The target was a response regulator receiver from Cyanophyceae, a type of domain that accepts a phosphoryl group in bacterial two-component signalling. The site considered here lay mostly in the C-terminal half of the chain, on a surface built from helices, strands and their connecting loops.

Target sequence: MSDEKPIILSVDRNRRNSELLAQFLAKQGYQVLSAASQAEIKSVLENTNKIELVLLDISGFDRQILSLCQRLQEKAIPFVAIAAPHQAGMQQACLARGALGLLVKPLTAQNLLQLIRNLLQRA

The binder was a nanobody (VHH) of 116 residues, numbered sequentially along its chain.

Starting sequence: QLQLVESGGGLVQAGGSMRLSCAASGSFRTIREGWHRQAPGKQRELVAAIFFDNTYYDDSVKGRFTISRDNTKNTVYLQMNSLKVEDTAVYYCARYVIGDKNRRYWGQGTQVTVSS

In silico complex, binder last:
């Protein structure tokens, strides 16, 4: 019987943030993969075919991150964008490219956990 | 399979109100519901969405349109007030489903025509 942990990809230019989140979520029963660059993102997407959710912190990236949104949409991989307050103008662009929603920092790890539980809880 | 059926469209005069409904059948858990519209010669655009406990509205409809859901009826609504001729379009409901086959499902569309 397979009780596989759901796989979450955490994309964050700040690798320490992604590592801290991964440690927190692992204790909650998730497998978390981290990527901090376009090359790492590409590698994970090519080598992992069961990603259930992407948490995409766009605050450390330029407009090229919108092409990642498009790729995730094309692969039917659900994702949530996380942005700094000054990036609220990116909201429409992310939603148009398939983002489930955009969350504006600051966020707590507990708030993210509750969101993840609601998104990945199955009926 | 998830099936979405829009209703409530039609002809209305500018300044009027209209409520669209989108009834869903099926057992998939949906996590994002939305309304899109497409005017002739234009690209389909997102009008309103519900994600988790959050709502989104395009700037052109904010303050005039309200999206809501009734989970007991598995139905999502779009209340449209203070309608303008520019709101004329085919309106489509959409739902995003997370599961074995992560998919976005669309309804067939309902025409909304706002006359001056």
């Amino acid at each position: 019987m397979s009780d596989e942990k759901p796989i979450i990809l955490s994309v964050d230019r700040n690798r320490r943030n992604s590592e801290l989140l991964a440690q927190f979520l692992a204790k909650q029963g998730y497998q978390v993969l981290s990527a901090a660059s376009q090359a790492e993102i590409k590698s994970v997407l090519e080598n992992t075919n069961k990603i259930e959710l992407v948490l995409l912190d766009i605050s450390g990236f330029d407009r090229q991150i919108l092409s990642l949104c498009q790729r995730l949409q094309e692969k039917a991989i659900p994702f949530v964008a996380i942005a700094a307050p000054h990036q609220a103008g990116m909201q429409q662009a992310c939603l148009a490219r398939g983002a489930l929603g955009l969350l504006v920092k600051p966020l707590t790890a507990q708030n993210l956990l509750q969101l993840i539980r609601n998104l990945l809880q199955r009926a | 399979q998830l099936q979405l059926v829009e209703s409530g469209g039609g002809l209305v005069q500018a300044g009027g109100s209209m409520r669209l409904s989108c009834a869903a059948s099926g057992s998939f858990r949906t996590i994002r519901e939305g309304w899109h519209r497409q005017a002739p010669g234009k690209q389909r655009e997102l009008v309103a969405a519900i994600f988790f406990d959050n709502t989104y509205y395009d700037d052109s409809v904010k303050g005039r349109f309200t999206i809501s859901r009734d989970n007991t009826k598995n139905t999502v609504y779009l209340q449209m007030n203070s309608l303008k001729v520019e709101d004329t379009a085919v309106y489509y409901c959409a739902r995003y489903v997370i599961g074995d086959k992560n998919r976005r499902y669309w309804g067939q569309g309902t025409q909304v025509t706002v006359s001056s």

All structures were computer models, and effects on binding were predicted from their interfaces rather than measured. Each round edited the reference, meaning the best design up to that point.

## Round 1: R32V

Benchmarked against the starting design, the CDR1 variant R32V ranked lower for predicted binding. Neither design could be placed reliably on the target, so no contact explained the cost of trading a long, charged side chain for a short, branched one.

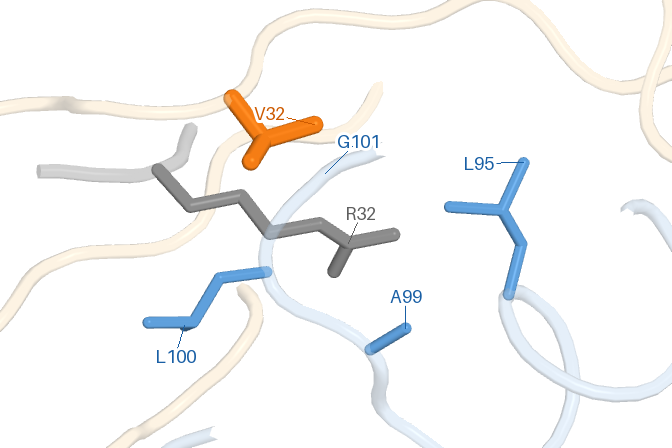
R32V near target L95, A99, L100 and G101, with the old side chain in gray, the new one in orange and target residues in blue. Each close-up shows one of several predicted models, with close polar atoms joined by dashes; some don't hold up in repeat predictions, and the text doesn't count them.

## Round 2: R32S and Y96F

In terms of predicted binding, R32S together with Y96F in CDR3 left the nanobody roughly on par with the reference. Its placement remained uncertain, and the edits could have been individually neutral or mutually offsetting. Neither was kept.

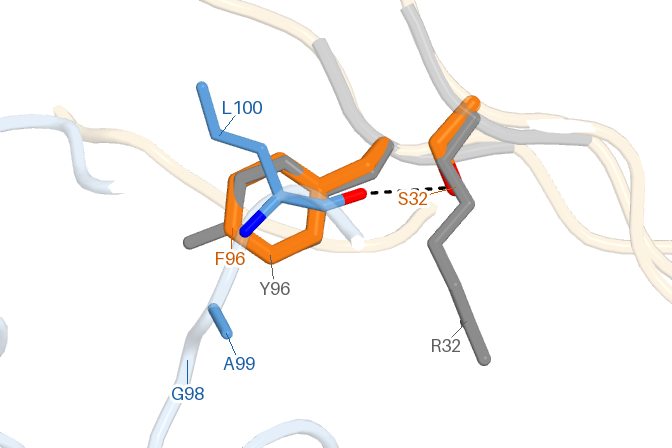
R32S and Y96F near target G98, A99 and L100, with the old binder laid onto the new pose.

## Round 3: I31V and F52L

A variant with I31V in CDR1 and F52L in CDR2 was built from the reference, and it was predicted to be by far the stronger binder. A well-defined pose appeared, with binder V31 resting against target L119 and binder L52 grazing target L115 and N118.

Both edits reduced size while preserving hydrophobic character, which may have let the loops settle against the target's last helix. Their separate contributions were unknown, and both were carried forward.

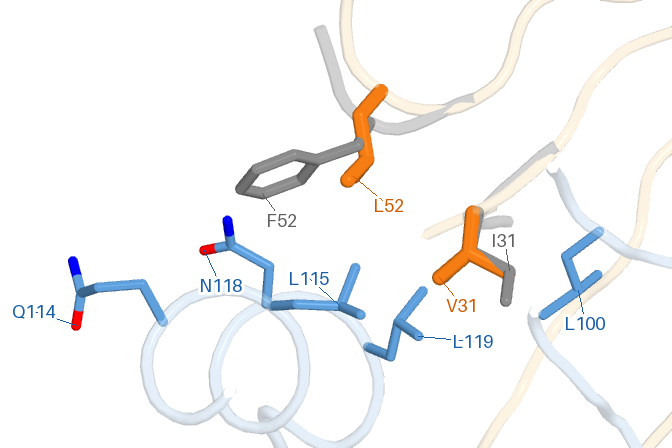
I31V and F52L near target L100, L115, N118 and L119.

## Round 4: R29I

With R29I in CDR1, the binder's affinity was expected to fall sharply. Binder R29 had donated a hydrogen bond to the backbone of target N118, whereas the variant had no dependable pose. Backbone carbonyls near the end of a helix often lack partners, and isoleucine's inability to serve as one may have contributed. R29 stayed.

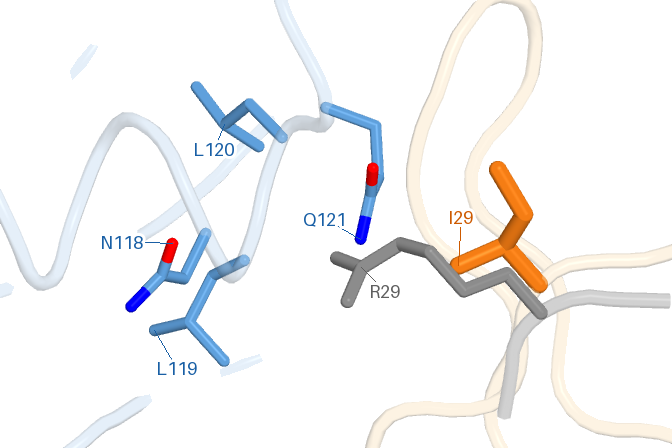
R29I beside target N118, L119, L120 and Q121.

## Round 5: R29N

Measured against the reference only in the models, R29N ranked lower for predicted binding. The hydrogen bond to target N118 gave way to a faint contact with target Q121. Asparagine can donate hydrogen bonds, but it lacks arginine's charge and was probably too short to reach the same partner. The edit was dropped.

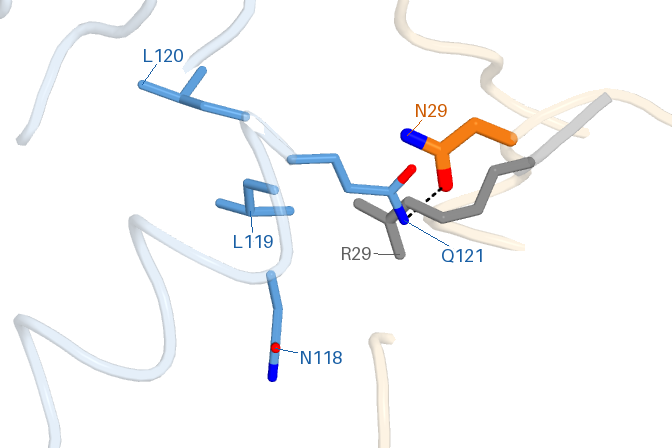
R29N beside target N118, L119, L120 and Q121.

## Round 6: G99D and N102D

For binding the target, the CDR3 edits G99D and N102D were predicted to make the nanobody far inferior to the reference. Binder G99 had brushed target E52 and R122, and binder N102 had leaned on target P78. The variant could not be positioned with confidence and was set aside. Repulsion from target E52 or the cost of burying a carboxylate against proline might have been responsible.

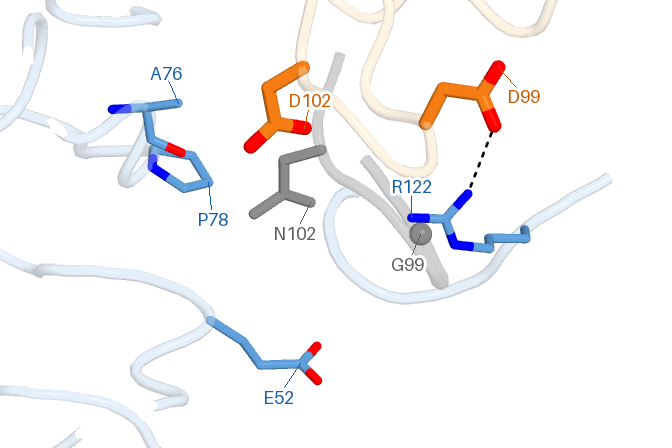
G99D and N102D near target E52, A76, P78 and R122.

## Round 7: R29Q and N54F

The reference next received R29Q and the CDR2 edit N54F, giving a much weaker predicted binder. Previously, binder R29 had bonded to target N118, while binder N54 had only skimmed target L103. No trustworthy pose remained to distinguish the loss of arginine from the arrival of a bulky ring, and neither edit was retained.

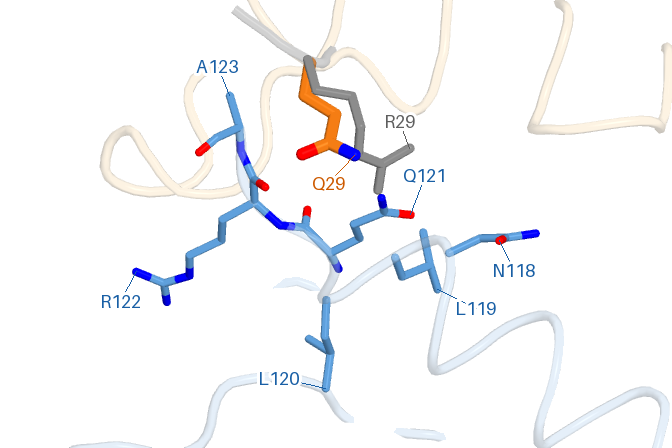
R29Q beside the target segment from N118 to A123.

## Round 8: R29K and Y56E

If the binder carried R29K and the CDR2 edit Y56E, its affinity was predicted to fall. Binder K29 preserved the hydrogen bond to the backbone of target N118 and also lay against target Q121, suggesting that another long cation could fill arginine's structural role.

Binder Y56 had covered target Q91, L95 and G101, whereas E56 offered only a hydrogen bond to that glutamine. Binder F51 also lost touch with target L115. Reduced packing was a plausible cause, although neither edit was tested alone. The reference stood.

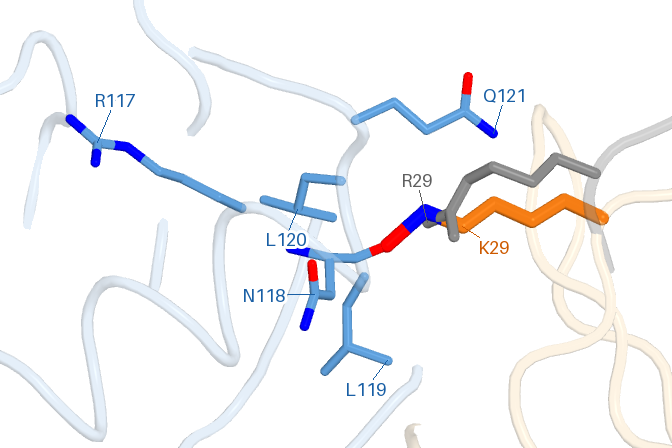
R29K beside the target segment from R117 to Q121.

## Round 9: R32M and F51I

Compared with the reference, the variant combining R32M with F51I in CDR2 ranked far lower for predicted binding. Binder R32 had lain along target L100, and the ring of binder F51 had occupied a hydrophobic patch formed by target V80, L100, G101, L115 and L119. Both replacements were nonpolar, yet the pose became uncertain, so hydrophobicity alone seemed insufficient. The pair was discarded.

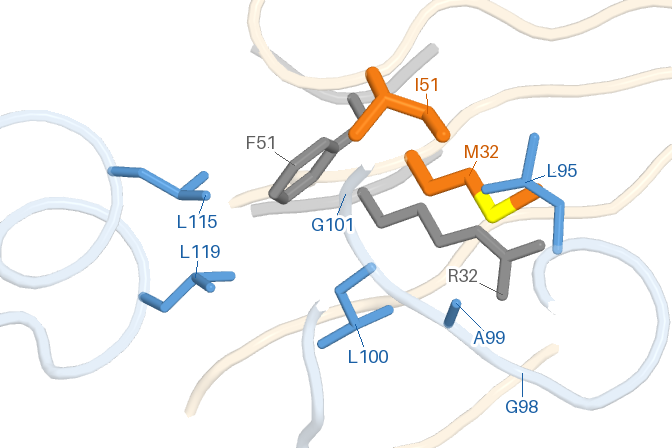
R32M and F51I near target L95, L100, G101, L115 and L119.

## Round 10: F51Y and Y96W

In terms of modelled binding, F51Y and Y96W made the nanobody inferior to the reference. The pose shifted. Binder Y51 hydrogen-bonded to target Q91 and met L95 and G101, having left target V80, L100, L115 and L119. At binder position 96, tryptophan kept contact with target L100 but exchanged P78 for G98.

Binder R32 gained packing and a backbone hydrogen bond at target L95, and binder Y56 reached target Q92. These gains apparently did not repay the lost hydrophobic contacts, and the edits were not kept.

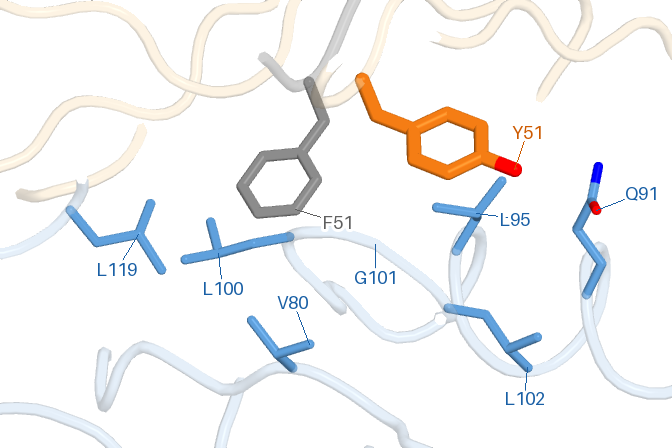
F51Y among target V80, Q91, L95, L100, G101 and L119.

## Round 11: R29L

The R29L variant, built from the reference, was predicted to be much the weaker binder. As with isoleucine, the side chain could not bond to the backbone of target N118, and no reliable pose emerged. The agreement between the isomers suggested that nonpolar character mattered more than the position of the branch. R29 was retained.

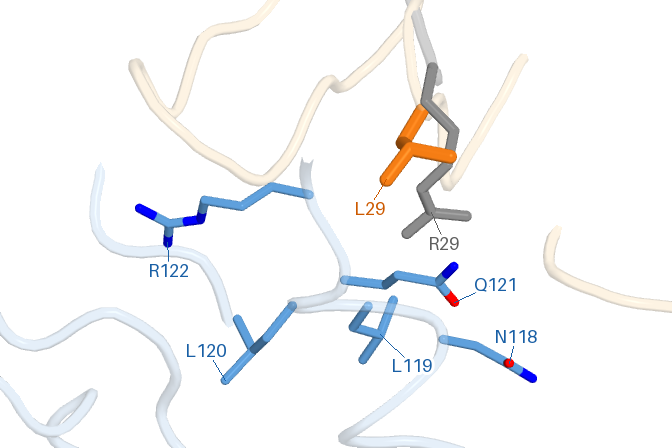
R29L beside the target segment from N118 to R122.

## Round 12: F51G and I98L

With F51G and the CDR3 edit I98L, affinity was expected to rise greatly. Binder G51 gave up the ring's broad hydrophobic contact and merely grazed target L100, while binder L98 met target P78 and L119 just as isoleucine had.

The pose, however, shifted. Binder R32 gained a hydrogen bond to the backbone of target L95 and contact with target G98, and binder R29 reached target L119, although binder N102 left target P78. Removing the ring may have allowed a better overall seating, but a contribution from I98L could not be excluded. Both edits entered the reference.

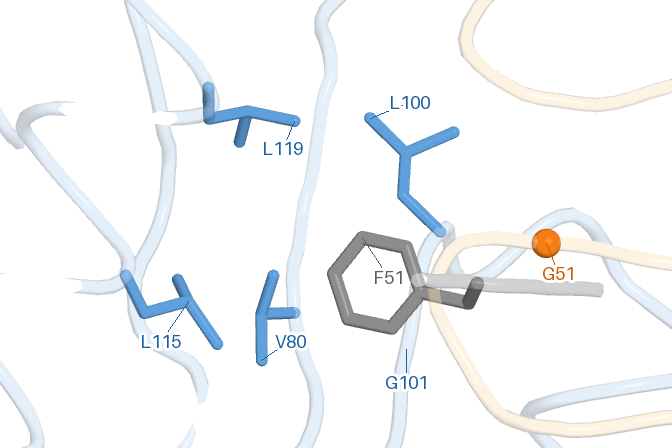
F51G near target V80, L100, G101, L115 and L119.

## Round 13: R32V and Y56F

Benchmarked against the new reference, R32V with Y56F ranked far lower for predicted binding. Binder R32 had hydrogen-bonded to the backbones of target L95 and A99 while lying across G98 and L100, and binder Y56 had touched target A96. The variant had no convincing placement and was dropped. Valine could not reproduce arginine's bonds, a likely liability, though the missing tyrosine hydroxyl might also have mattered.

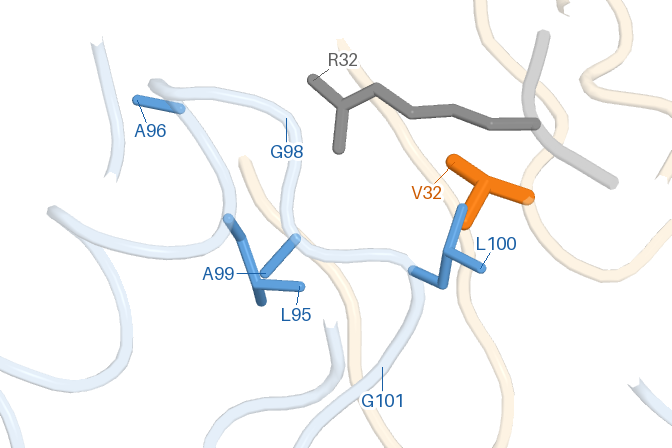
R32V near target L95, A96, G98, A99 and L100.

## Round 14: R32S and N102Y

As a partner for the target, the nanobody with R32S and N102Y was predicted to be far inferior to the reference. Of arginine's contacts, binder S32 kept only target L100. At binder position 102, tyrosine replaced a hydrogen bond to the backbone of target A76 with one to that of G98, and spread over target A76, I77, P78 and L100.

In the shifted pose, binder Y96 reached target G98 and binder R104 bonded to target Q73. Meanwhile, binder L52 lost its main-chain hydrogen bond with target L100, and binder N54 left target L95 and L102. The gains in CDR3 seemingly could not offset the losses in CDR1 and CDR2, so the reference remained.

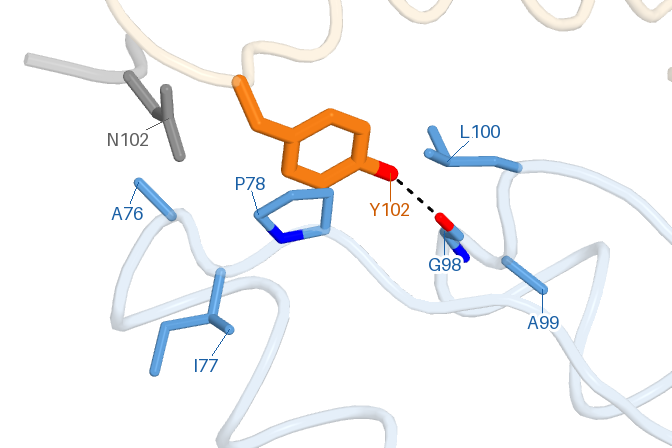
N102Y near target A76, I77, P78, G98 and L100.

## Round 15: Y96F

Y96F alone was introduced into the reference, and the variant was the stronger binder in the prediction. Removing the hydroxyl cost a hydrogen bond to the backbone of target A76, but the ring kept its packing with target A76 and L100 and added P78. Binder N54 also reached target G101, and the backbone of binder D100 bonded to target K50.

Freed from satisfying a hydroxyl, the ring may have fitted this nonpolar patch better. The edit, which had brought no net gain alongside R32S in the starting design, was carried forward.

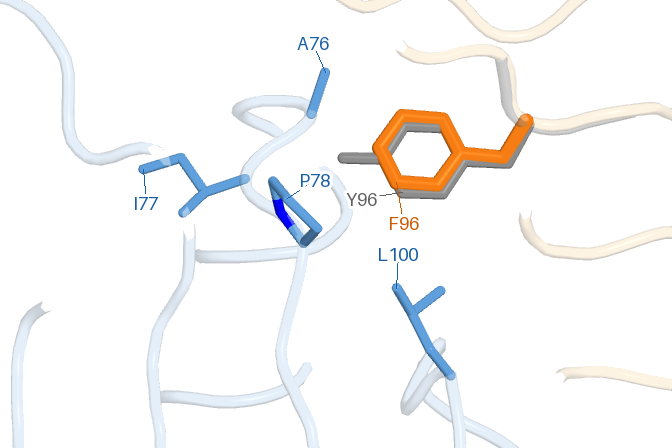
Y96F beside target A76, I77, P78 and L100.

## Round 16: R29Y and R32L

If the binder carried R29Y and R32L, its affinity was predicted to drop steeply. Binder R29 had by now been resting against target Q121, while binder R32 still bonded to the backbones of target L95 and A99. Without both arginines the pose was uncertain. The result echoed earlier losses at these positions without apportioning the cost, and both arginines stayed.

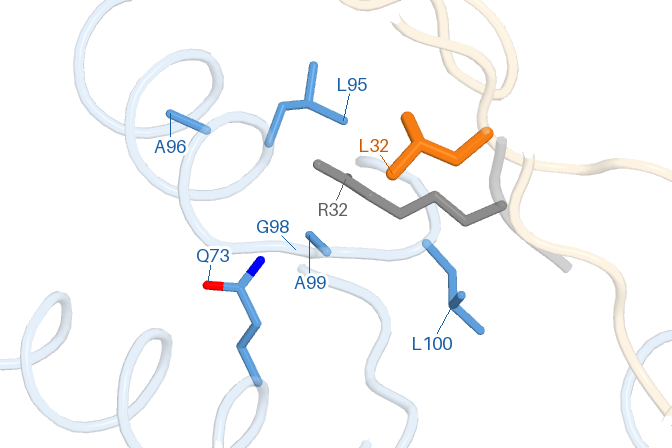
R32L near target Q73, L95, G98, A99 and L100.

## Round 17: L52W and G99D

Set against the reference, L52W with G99D ranked far lower for predicted binding. Binder W52 preserved leucine's main-chain bond with target L100 and its packing against target L115 and L119. Binder D99, however, lost glycine's backbone hydrogen bond to target K50 and found no lasting partner.

Binder D100 also released target K50, while binder N54 and Y56 lost target G101 and L95, respectively. Aspartate may have disfavored a loop shape accessible to glycine, though the bulk of tryptophan could also have disturbed CDR2. Neither edit was adopted.

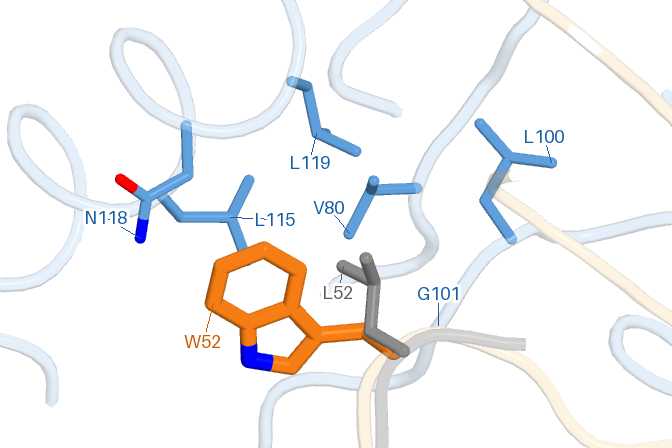
L52W near target V80, L100, L115, N118 and L119.

## Round 18: F96V

In terms of predicted binding, F96V made the nanobody far inferior to the reference. The ring had bridged target A76, P78 and L100, whereas valine made no persistent contact, presumably because it was too short. Binder N54, Y56 and N102 also lost packing with target G101, L95 and A76, respectively, suggesting that the ring helped seat the wider interface. F96 was kept.

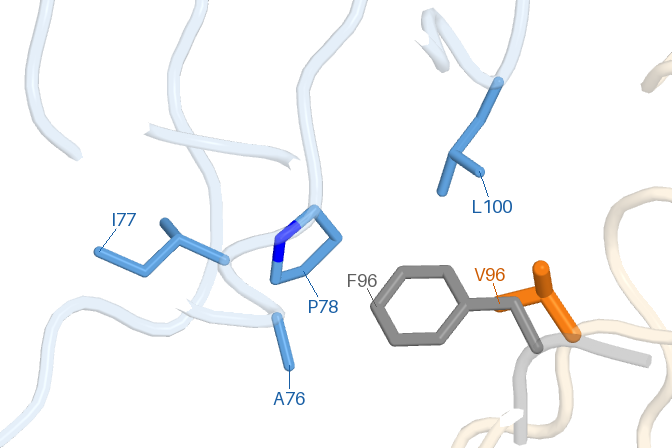
F96V beside target A76, I77, P78 and L100.

## The resulting design

The best design was that of round 15, which carried I31V, F51G, F52L, Y96F and I98L. It ranked far above the start for predicted binding, and its interface was modelled with confidence.

Final sequence: QLQLVESGGGLVQAGGSMRLSCAASGSFRTVREGWHRQAPGKQRELVAAIGLDNTYYDDSVKGRFTISRDNTKNTVYLQMNSLKVEDTAVYYCARFVLGDKNRRYWGQGTQVTVSS

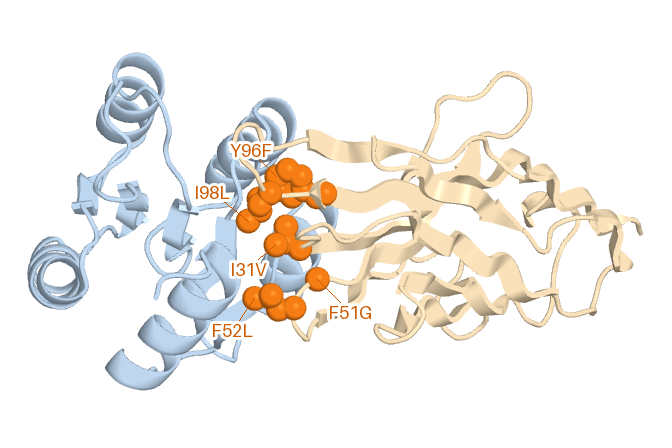
The final complex, with the target in pale blue, the binder in pale orange and side chains that differ from the start as orange spheres.

The predictions favored a binder that covered the nonpolar surface around target L100 while hydrogen-bonding to the nearby backbone. In CDR1, this meant arginine at 32 to engage the backbones of target L95 and A99, a compact valine at 31 against target L100 and L119, and a long cation, preferably arginine, at 29 near target Q121.

In CDR2, the favored combination was glycine at 51 and leucine at 52, each introduced with another edit. Binder L52 paired its main chain with target L100 and laid its side chain against target L115 and L119. Binder N54 bonded to the backbone of target L102, binder Y56 covered target L95 and A96, and framework L46 also met target A96.

In CDR3, the predictions preferred phenylalanine at 96, over both tyrosine and valine, for the patch of target A76, P78 and L100. Binder L98 and N102 flanked that patch, while the backbones of binder G99 and D100 held target K50.

The predictions argued against shorter or nonpolar replacements for either arginine, a small side chain at 96 and, on the evidence of paired edits only, acidic residues at 56, 99 and 102. Larger aromatic rings brought no predicted benefit when their new contacts came at the expense of the existing fit.